# Side-chain swaps in a minibinder for a STAS domain protein

The target was a STAS domain-containing protein from Mycobacteriaceae.

Target sequence: MTITPLHGHSRPHARATHSDRLSVSTRSWGPRSARHICIAVRGEVDTVNAKDFAVAVCEAADGHAVVEVDLQALGFLAVDGIAALHAINAQLLRHDVAWSVTPSRAVSRLLTLCDPEGVIPRADAPAEPSAAEPA

Starting minibinder sequence: SDEAVERLYSILMKMLRRFRKALASGDPDEEGATEAFREVEREVKKAYEEVVKENGGNEELEDMVAFFMKFFRKIMEFILDLMKLN

Predicted structure:
């Protein structure tokens, strides 16, 4: 019996985007009807490269139903990067893409200040039940 | 200082929420995204003027408005850039 099997394999695929201070790599998997991708961003996002950051994330996300953006290795994120995250969010929502961001500690602090309502979906640790104090 | 700053900040966060909803809802094109930004711009200016009338102007309020106006504009500009990816 020889039914032609699917030749495509779920494989890690790193796609690096190079700039002086920004590197992007990707890994995608899952069925063709509901592709997942993890977009890992390393380095720094500043006023100069925030547009490149937003474009790289959205280009990598294209064709995927679920997007995870891993910012744990970002050493610095300028406020322009938060504006980029809001733009990414609007673009992905318009295309019905589910997404989340895993922030570094520094990014998490900035999101608390600039996104207090938590519009940017975060993949955080389980919420604590105890009362939180305002800072 | 504290009351005026917190009041203006609360209004600005409300405007950010409305702006994001306008950009994500319906089927906006480039003209719709630009109009959403201009509506927020008008509302931010009104809110600033009202806070200044009640509390007087100061550098902190001016810096906050300038910061958020640049922030909203950058969000619009990045969205317009992302709309062009296909």
């Amino acid at each position: 019996m020889t039914i032609t099997p699917l030749h495509g394999h779920s494989r890690p695929h790193a796609r690096a985007t190079h700039s002086d201070r920004l590197s992007v790599s990707t890994r995608s998997w899952g069925p063709r009807s509901a592709r997942h991708i993890c977009i890992a961003v390393r380095g720094e996002v500043d006023t100069v490269n925030a547009k490149d950051f937003a474009v790289a994330v959205c280009e990598a996300a294209d064709g995927h139903a679920v997007v995870e953006v891993d910012l744990q290795a970002l050493g610095f994120l300028a406020v322009d990067g938060i504006a980029a995250l809001h733009a990414i969010n609007a673009q992905l929502l318009r295309h019905d893409v589910a997404w989340s961001v895993t922030p570094s500690r520094a990014v998490s602090r900035l999101l608390t200040l600039c996104d207090p309502e938590g519009v940017i979906p975060r993949a955080d640790a389980p919420a604590e039940p105890s009362a939180a104090e305002p800072a | 200082s504290d009351e005026a700053v917190e009041r203006l900040y609360s209004i600005l966060m409300k405007m950010l929420r409305r702006f994001r909803k306008a950009l994500a809802s319906g089927d906006p094109d480039e003209e719709g995204a630009t109009e959403a930004f201009r509506e927020v711009e008008r509302e931010v200016k009104k809110a600033y003027e009202e806070v200044v009338k009640e509390n007087g102007g100061n550098e902190e309020l001016e810096d906050m408005v300038a910061f958020f106006m640049k922030f909203f504009r950058k969000i619009m500009e990045f969205i317009l850039d992302l709309m062009k990816l296909n």

Every structure and every effect on binding described here was predicted by computation, not measured.

1. The first swap, E6R, reversed a charge in the binder's first helix, where Glu6 had no lasting contact with the target. Predicted binding was much stronger, and this variant became the parent for the next swap. Arg6 made no lasting contact either, but nearby Tyr9 settled against the target's Cys114 and Pro116 and hydrogen-bonded to the Cys114 backbone. The binder's Met13, Arg17 and Arg20 lost their packing against the target's Pro116, Glu117 and Val119, respectively. The benefit may have been indirect, through a shift in how the helix sat.

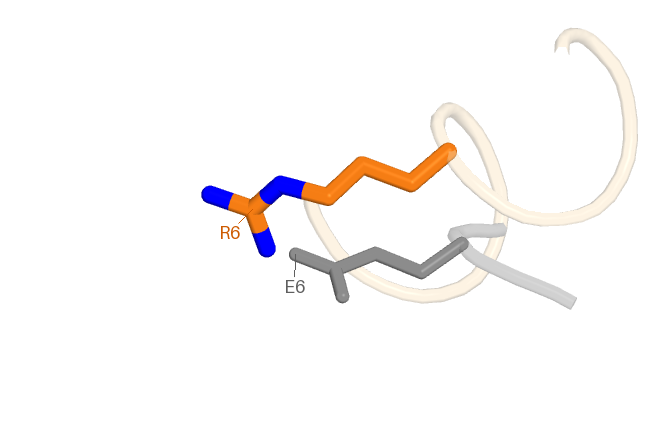
E6R, with the old side chain in gray overlaid on the new pose and the new one in orange; target residues, blue in other close-ups, are too distant to appear. Here and below, any dashes link polar atoms that lie close in one sampled model; the text follows the consensus of the predictions, so the two can differ.

2. S10E put an acid one turn further along, replacing a serine that had no regular partner on the target. Computed binding went down. Glu10 found no partner either, and the binder's Tyr9 moved its hydrogen bond from the backbone of target Cys114 to that of Leu113. Repulsion from the target's nearby Glu117 may have contributed.

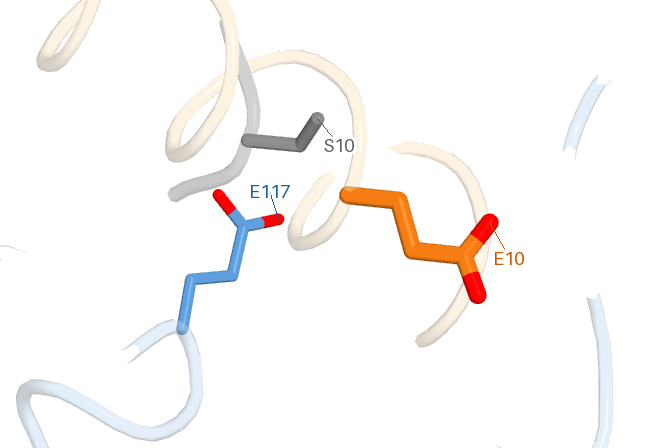
S10E, shown with the target's Glu117.

3. In the binder's third helix, I75A trimmed an isoleucine that rested on the target's Ala83 and His86. The swap was predicted to weaken binding greatly. Ala75 still reached Ala83 but not His86, which suggested that a lone methyl group was too small to cover this part of the target helix.

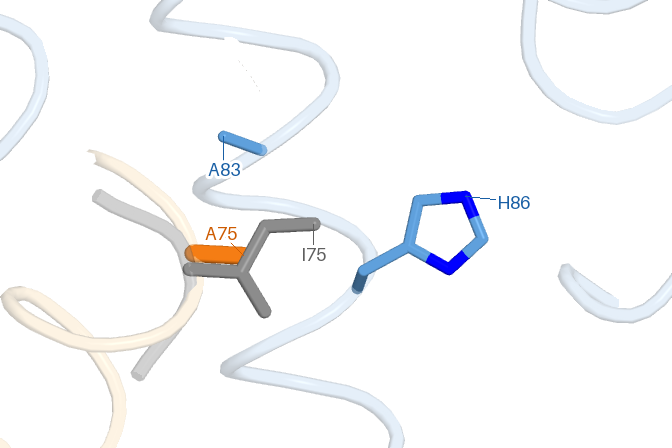
I75A beside the target's Ala83 and His86.

4. One turn earlier, the binder's Phe71 lay across the target's Val79, Ile82 and Ala83, and F71V exchanged its ring for a short, branched side chain. Predicted binding was far weaker. The variant could not be placed reliably on the target, so its contacts were unknown. Valine is also nonpolar, but presumably lacked the reach to span this patch.

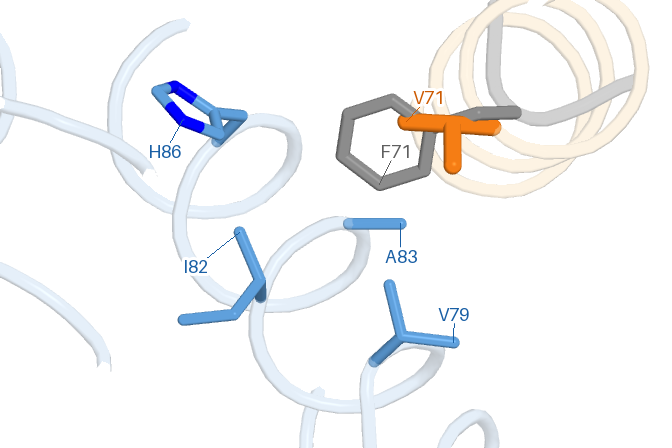
F71V with the target's Val79, Ile82, Ala83 and His86.

5. L82F enlarged a residue near the end of the binder's third helix. Leu82 sat in a pocket formed by the target's Ala54, Val55, Cys58, Ala87, Ile88 and Gln91, with a backbone hydrogen bond to Gln91. Computed binding fell sharply, and no trustworthy bound arrangement emerged. A rigid aromatic ring was probably too bulky for a space that leucine already filled.

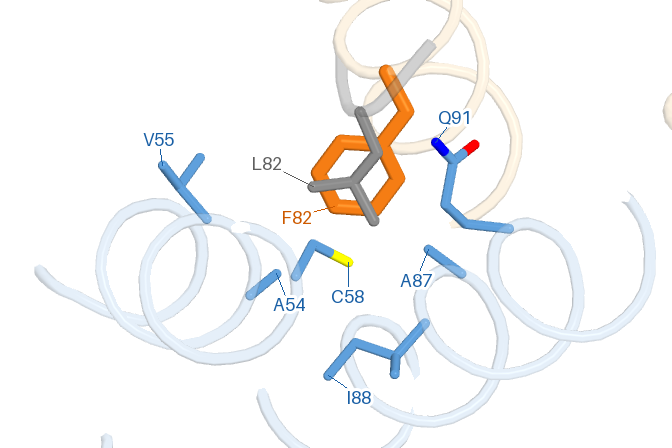
L82F among the target's Ala54, Val55, Cys58, Ala87, Ile88 and Gln91.

6. Back in the first helix, L16K placed a positive charge where the binder's Leu16 touched the target's His86. Predicted binding was weaker. Yet Lys16 kept that contact, formed salt bridges with the target's Asp115 and Glu117, and hydrogen-bonded to the backbone of Cys114. The binder's Tyr9, meanwhile, let go of Cys114 and Pro116. The new polar bonds may not have repaid that loss and the cost of stripping water from lysine.

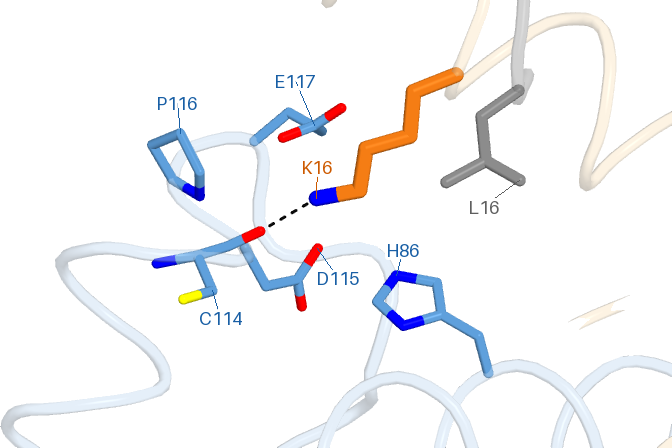
L16K, with the old binder overlaid on the new pose, near the target's His86, Cys114, Asp115, Pro116 and Glu117.

7. Y9R replaced the binder's tyrosine that lay against the target's Cys114 and Pro116 and bonded to the Cys114 backbone. This lowered computed binding. Arg9 made no persistent contact with the target, so the flat ring seemed better suited to this largely nonpolar spot than a flexible, charged chain.

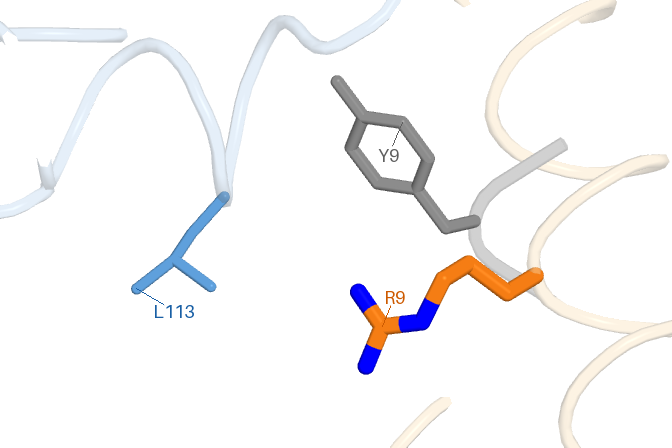
Y9R near the target's Leu113, with the old binder overlaid on the new pose.

8. With F71H, a smaller and more polar ring took the place of the phenylalanine that covered the target's Val79, Ile82 and Ala83. The swap was predicted to weaken binding, though less severely than valine had. His71 held on to Ile82 and Ala83 but lost Val79, and the binder's Tyr9 came away from the target's Cys114 and Pro116. Histidine apparently supplied only part of the nonpolar cover that phenylalanine gave.

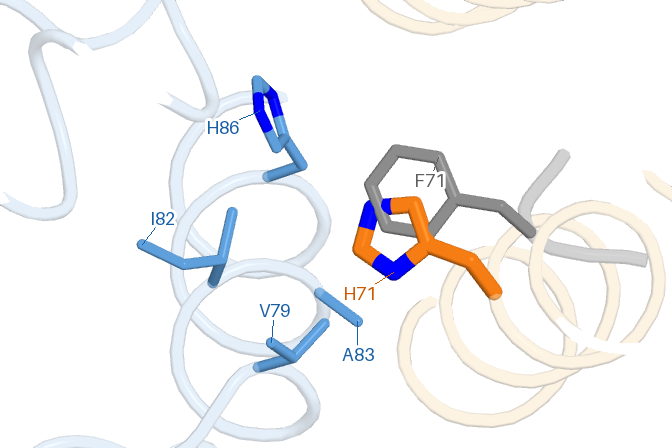
F71H facing the target's Val79, Ile82, Ala83 and His86.

9. L82V shortened the binder's leucine in the pocket between the target helices bearing Val55 and Ile88. Computed binding dropped steeply. Val82 still touched the target's Ala54, Val55, Cys58 and Gln91, but it no longer reached Ala87 or Ile88, and the backbone hydrogen bond to Gln91 was gone. Together with L82F, this pointed to a pocket that was selective about size and shape.

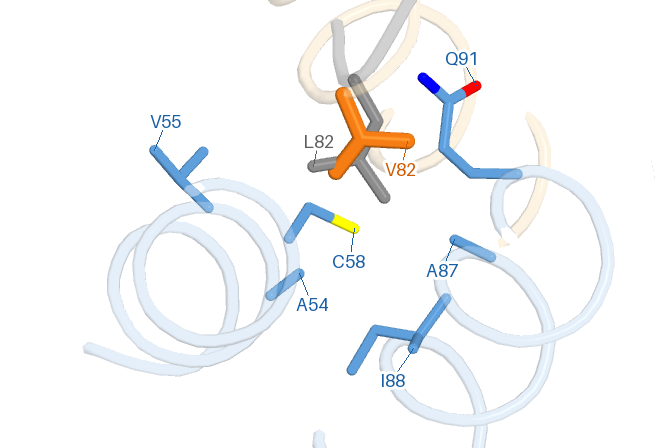
L82V surrounded by the target's Ala54, Val55, Cys58, Ala87, Ile88 and Gln91.

10. M13T put a small, hydroxyl-bearing residue in the binder's first helix, where Met13 leaned on the target's His86. Predicted binding was much stronger, and the variant, carrying both E6R and M13T, became the parent. Thr13 nestled against Glu117 and Val119 in the target's loop, and the backbone of the binder's Asn86 gained a hydrogen bond to target His95. The binder's Tyr9 gave up its hydrogen bond to Cys114, and its Leu85 left target Glu59. The shorter side chain may have let the helix fit more comfortably against the loop.

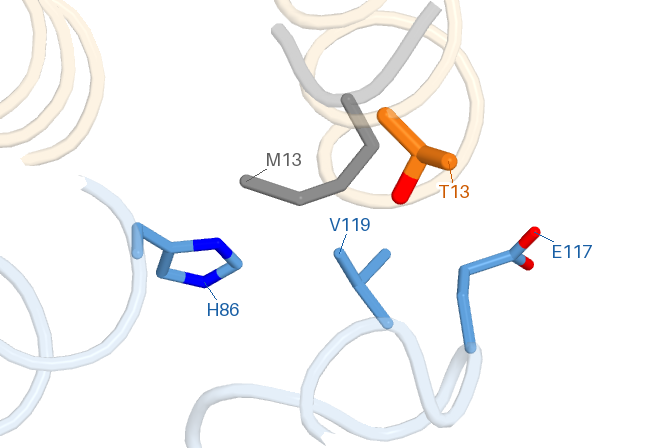
M13T with the target's His86, Glu117 and Val119.

11. K70H changed a lysine in the binder's third helix that made no sustained contact with the target. Computed binding was essentially unchanged, and the parent was kept. His70 also stayed clear of the interface, which probably explained the small effect, although the binder's Thr13 lost its contact with target Glu117.

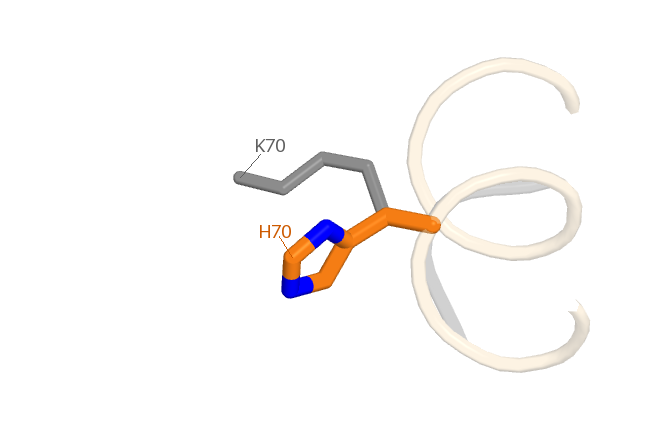
K70H, with no target residue near enough to be shown.

12. F71I offered isoleucine to the target's Val79, Ile82 and Ala83 in place of the binder's aromatic ring. Binding was predicted to be far weaker. Ile71 touched only Val79. As with valine, being nonpolar was not enough, perhaps because a side chain that branches next to the backbone reaches less far and sits less easily in a helix.

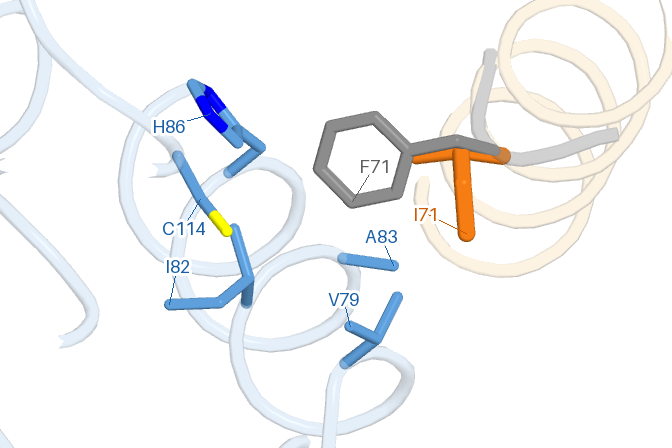
F71I alongside the target's Val79, Ile82, Ala83, His86 and Cys114.

13. I79L moved a branch point in a third-helix side chain that rested on the target's Ala87 and Ala90. Computed binding went down. Leu79 kept both alanines and added the target's Gln91, while the hydrogen bond between binder Asn86 and target His95 disappeared. The altered shape may have nudged the end of the helix, costing more than the added contact returned.

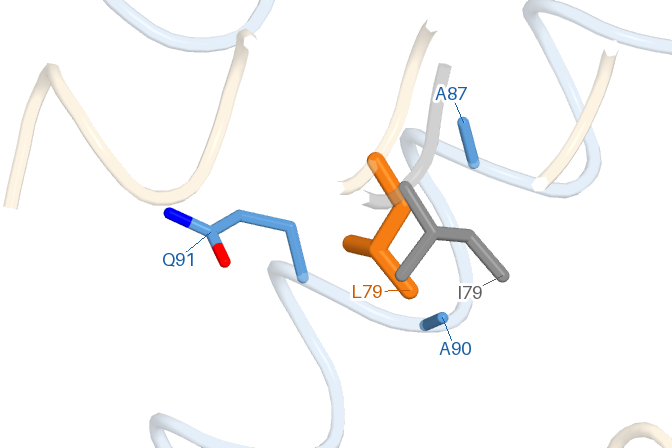
I79L next to the target's Ala87, Ala90 and Gln91.

14. F71D introduced a short acid where the binder's Phe71 met the target's Val79, Ile82 and Ala83. A large fall in predicted binding followed. Asp71 only grazed Ala83, and the binder's Tyr9 lost its hold on the target's Cys114 and Pro116. The swap likely left the nonpolar patch uncovered while setting a poorly hydrated charge beside it.

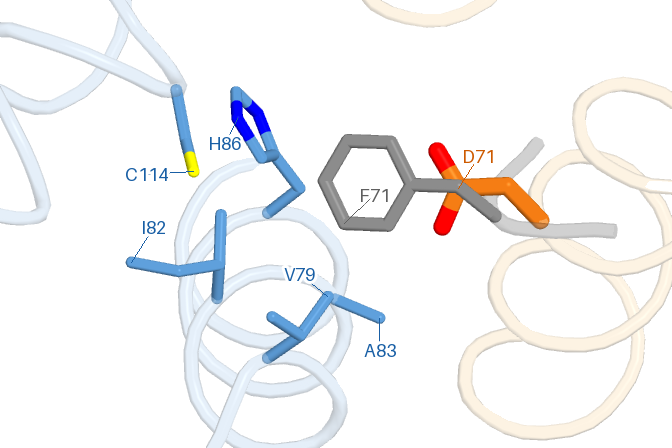
F71D with the target's Val79, Ile82, Ala83, His86 and Cys114.

15. In L82E, glutamate replaced the binder's leucine in the pocket lined by the target's Val55, Cys58, Ile88 and their neighbors. Predicted binding was much weaker, and the binder's placement was too uncertain to read contacts from. Burying a carboxylate in a mostly nonpolar pocket, with no positive partner in its lining, was probably too costly.

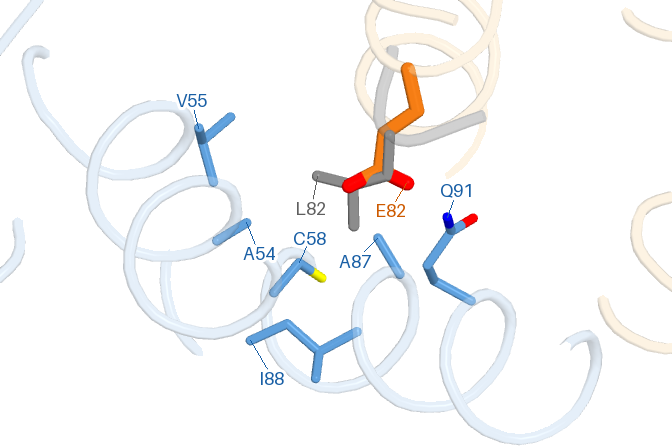
L82E amid the target's Ala54, Val55, Cys58, Ala87, Ile88 and Gln91.

16. F71Q substituted a neutral amide for the binder's ring on the target's Val79, Ile82 and Ala83. Computed binding declined. Gln71 merely brushed Val79, and the binder's Asn86 lost its hydrogen bond to target His95. Lost nonpolar packing was again the likely cause, but the contacts did not explain why glutamine fared less badly than isoleucine.

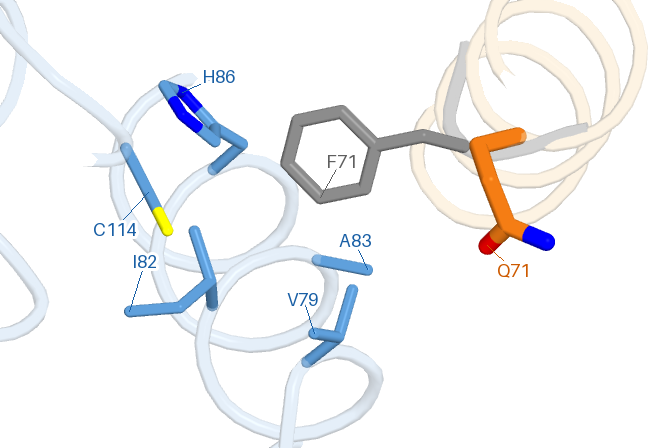
F71Q near the target's Val79, Ile82, Ala83, His86 and Cys114.

17. D81T removed the charge from a third-helix aspartate that lay against the target's Lys51 and formed a salt bridge with it. The swap was predicted to weaken binding. Thr81 still touched Lys51 but could not pair with its charge, and several first-helix contacts rearranged. A new salt bridge from binder Arg17 to target Glu117 apparently did not make up for the lost one.

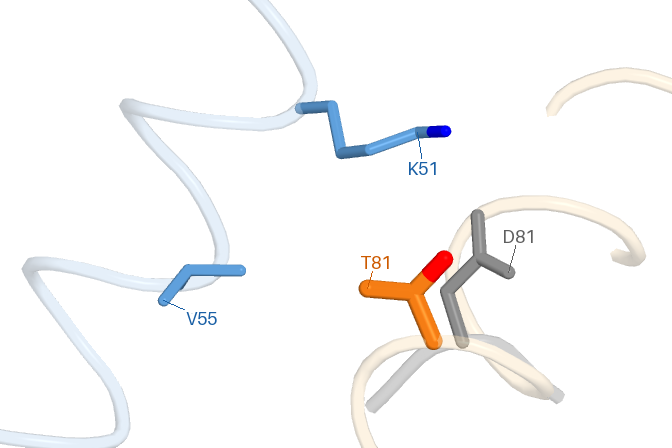
D81T beside the target's Lys51 and Val55.

18. I75E brought an acid to the middle of the binder's third helix, where Ile75 contacted the target's Ala83 and His86. Computed binding went down a long way. Glu75 retained His86 but lost Ala83, and the binder's Leu16 no longer touched His86. A charged group seemed a poor fit where the binder's first and third helices closed over the target together.

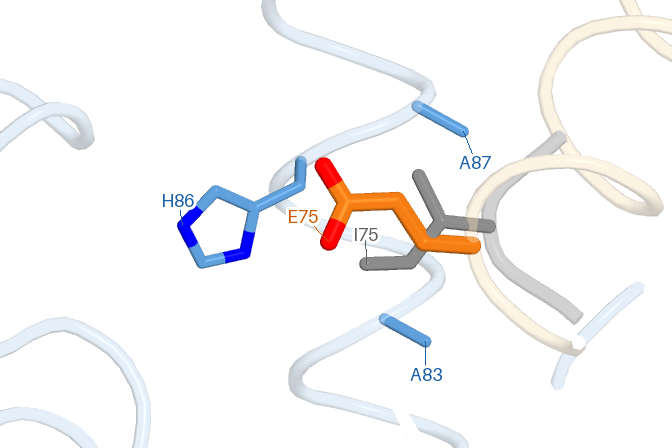
I75E with the target's Ala83, His86 and Ala87.

19. I75Y set a large aromatic side chain at the same site, replacing the isoleucine on the target's Ala83 and His86. Predicted binding was weaker, although the loss was milder than with alanine or glutamate. Tyr75 lay on the target's His86 and Ala87 and left Ala83, while the binder's Tyr9 slid from Cys114 and Pro116 to Leu113. The ring may have preserved some nonpolar packing at the price of displacing the first helix.

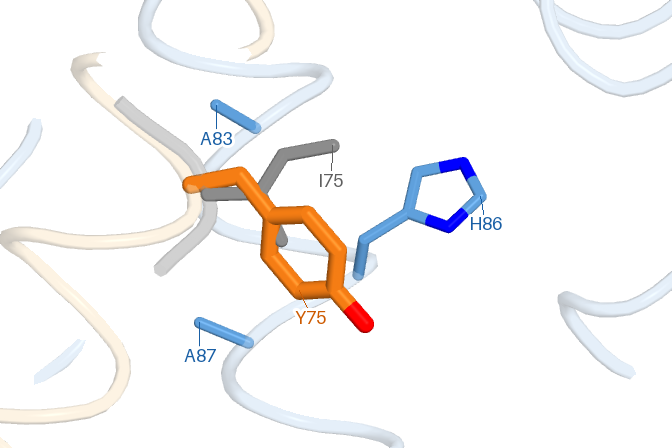
I75Y facing the target's Ala83, His86 and Ala87.

The best design overall was variant 10, which carried E6R and M13T. Its predicted binding was much stronger than that of the starting design, and its interface was modelled with confidence.

Final sequence: SDEAVRRLYSILTKMLRRFRKALASGDPDEEGATEAFREVEREVKKAYEEVVKENGGNEELEDMVAFFMKFFRKIMEFILDLMKLN

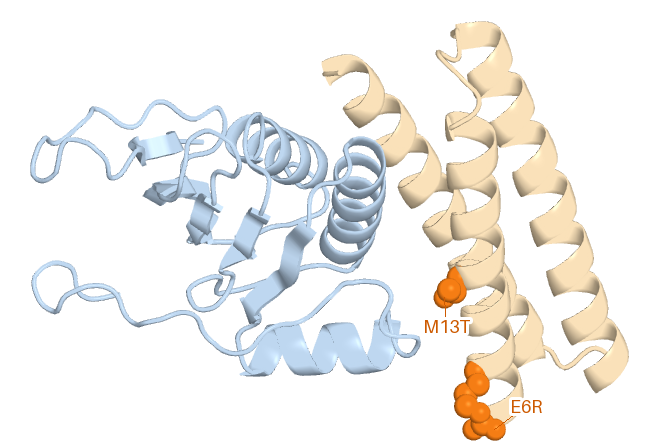
The whole final complex, with the target in pale blue, the binder in pale orange and the side chains changed by E6R and M13T as orange spheres.

For this target, the predictions favored a binder helix with closely fitted nonpolar side chains. That meant phenylalanine at 71 over the target's Val79, Ile82 and Ala83, isoleucine at 75 on Ala83 and His86, isoleucine at 79 on Ala87 and Ala90, and leucine at 82 in the pocket around Val55 and Ile88. Beside this strip, they favored an acid at binder position 81 to pair with the target's Lys51. The binder's Phe67 and Phe78 also lay in the interface but were never varied.

On the binder's first helix, the predictions favored tyrosine at 9 against the target's Cys114 and Pro116, a compact threonine at 13 against Glu117 and Val119, and leucine at 16 on His86. Arginine was preferred to glutamate at 6, though no direct contact accounted for it.

The swaps to avoid, by these predictions, were those that shrank or added charge to binder positions 71, 75 or 82, put an aromatic ring at 75 or 82, or traded first-helix packing for a charged side chain. Even new salt bridges did not raise computed binding when nonpolar packing was lost along the way.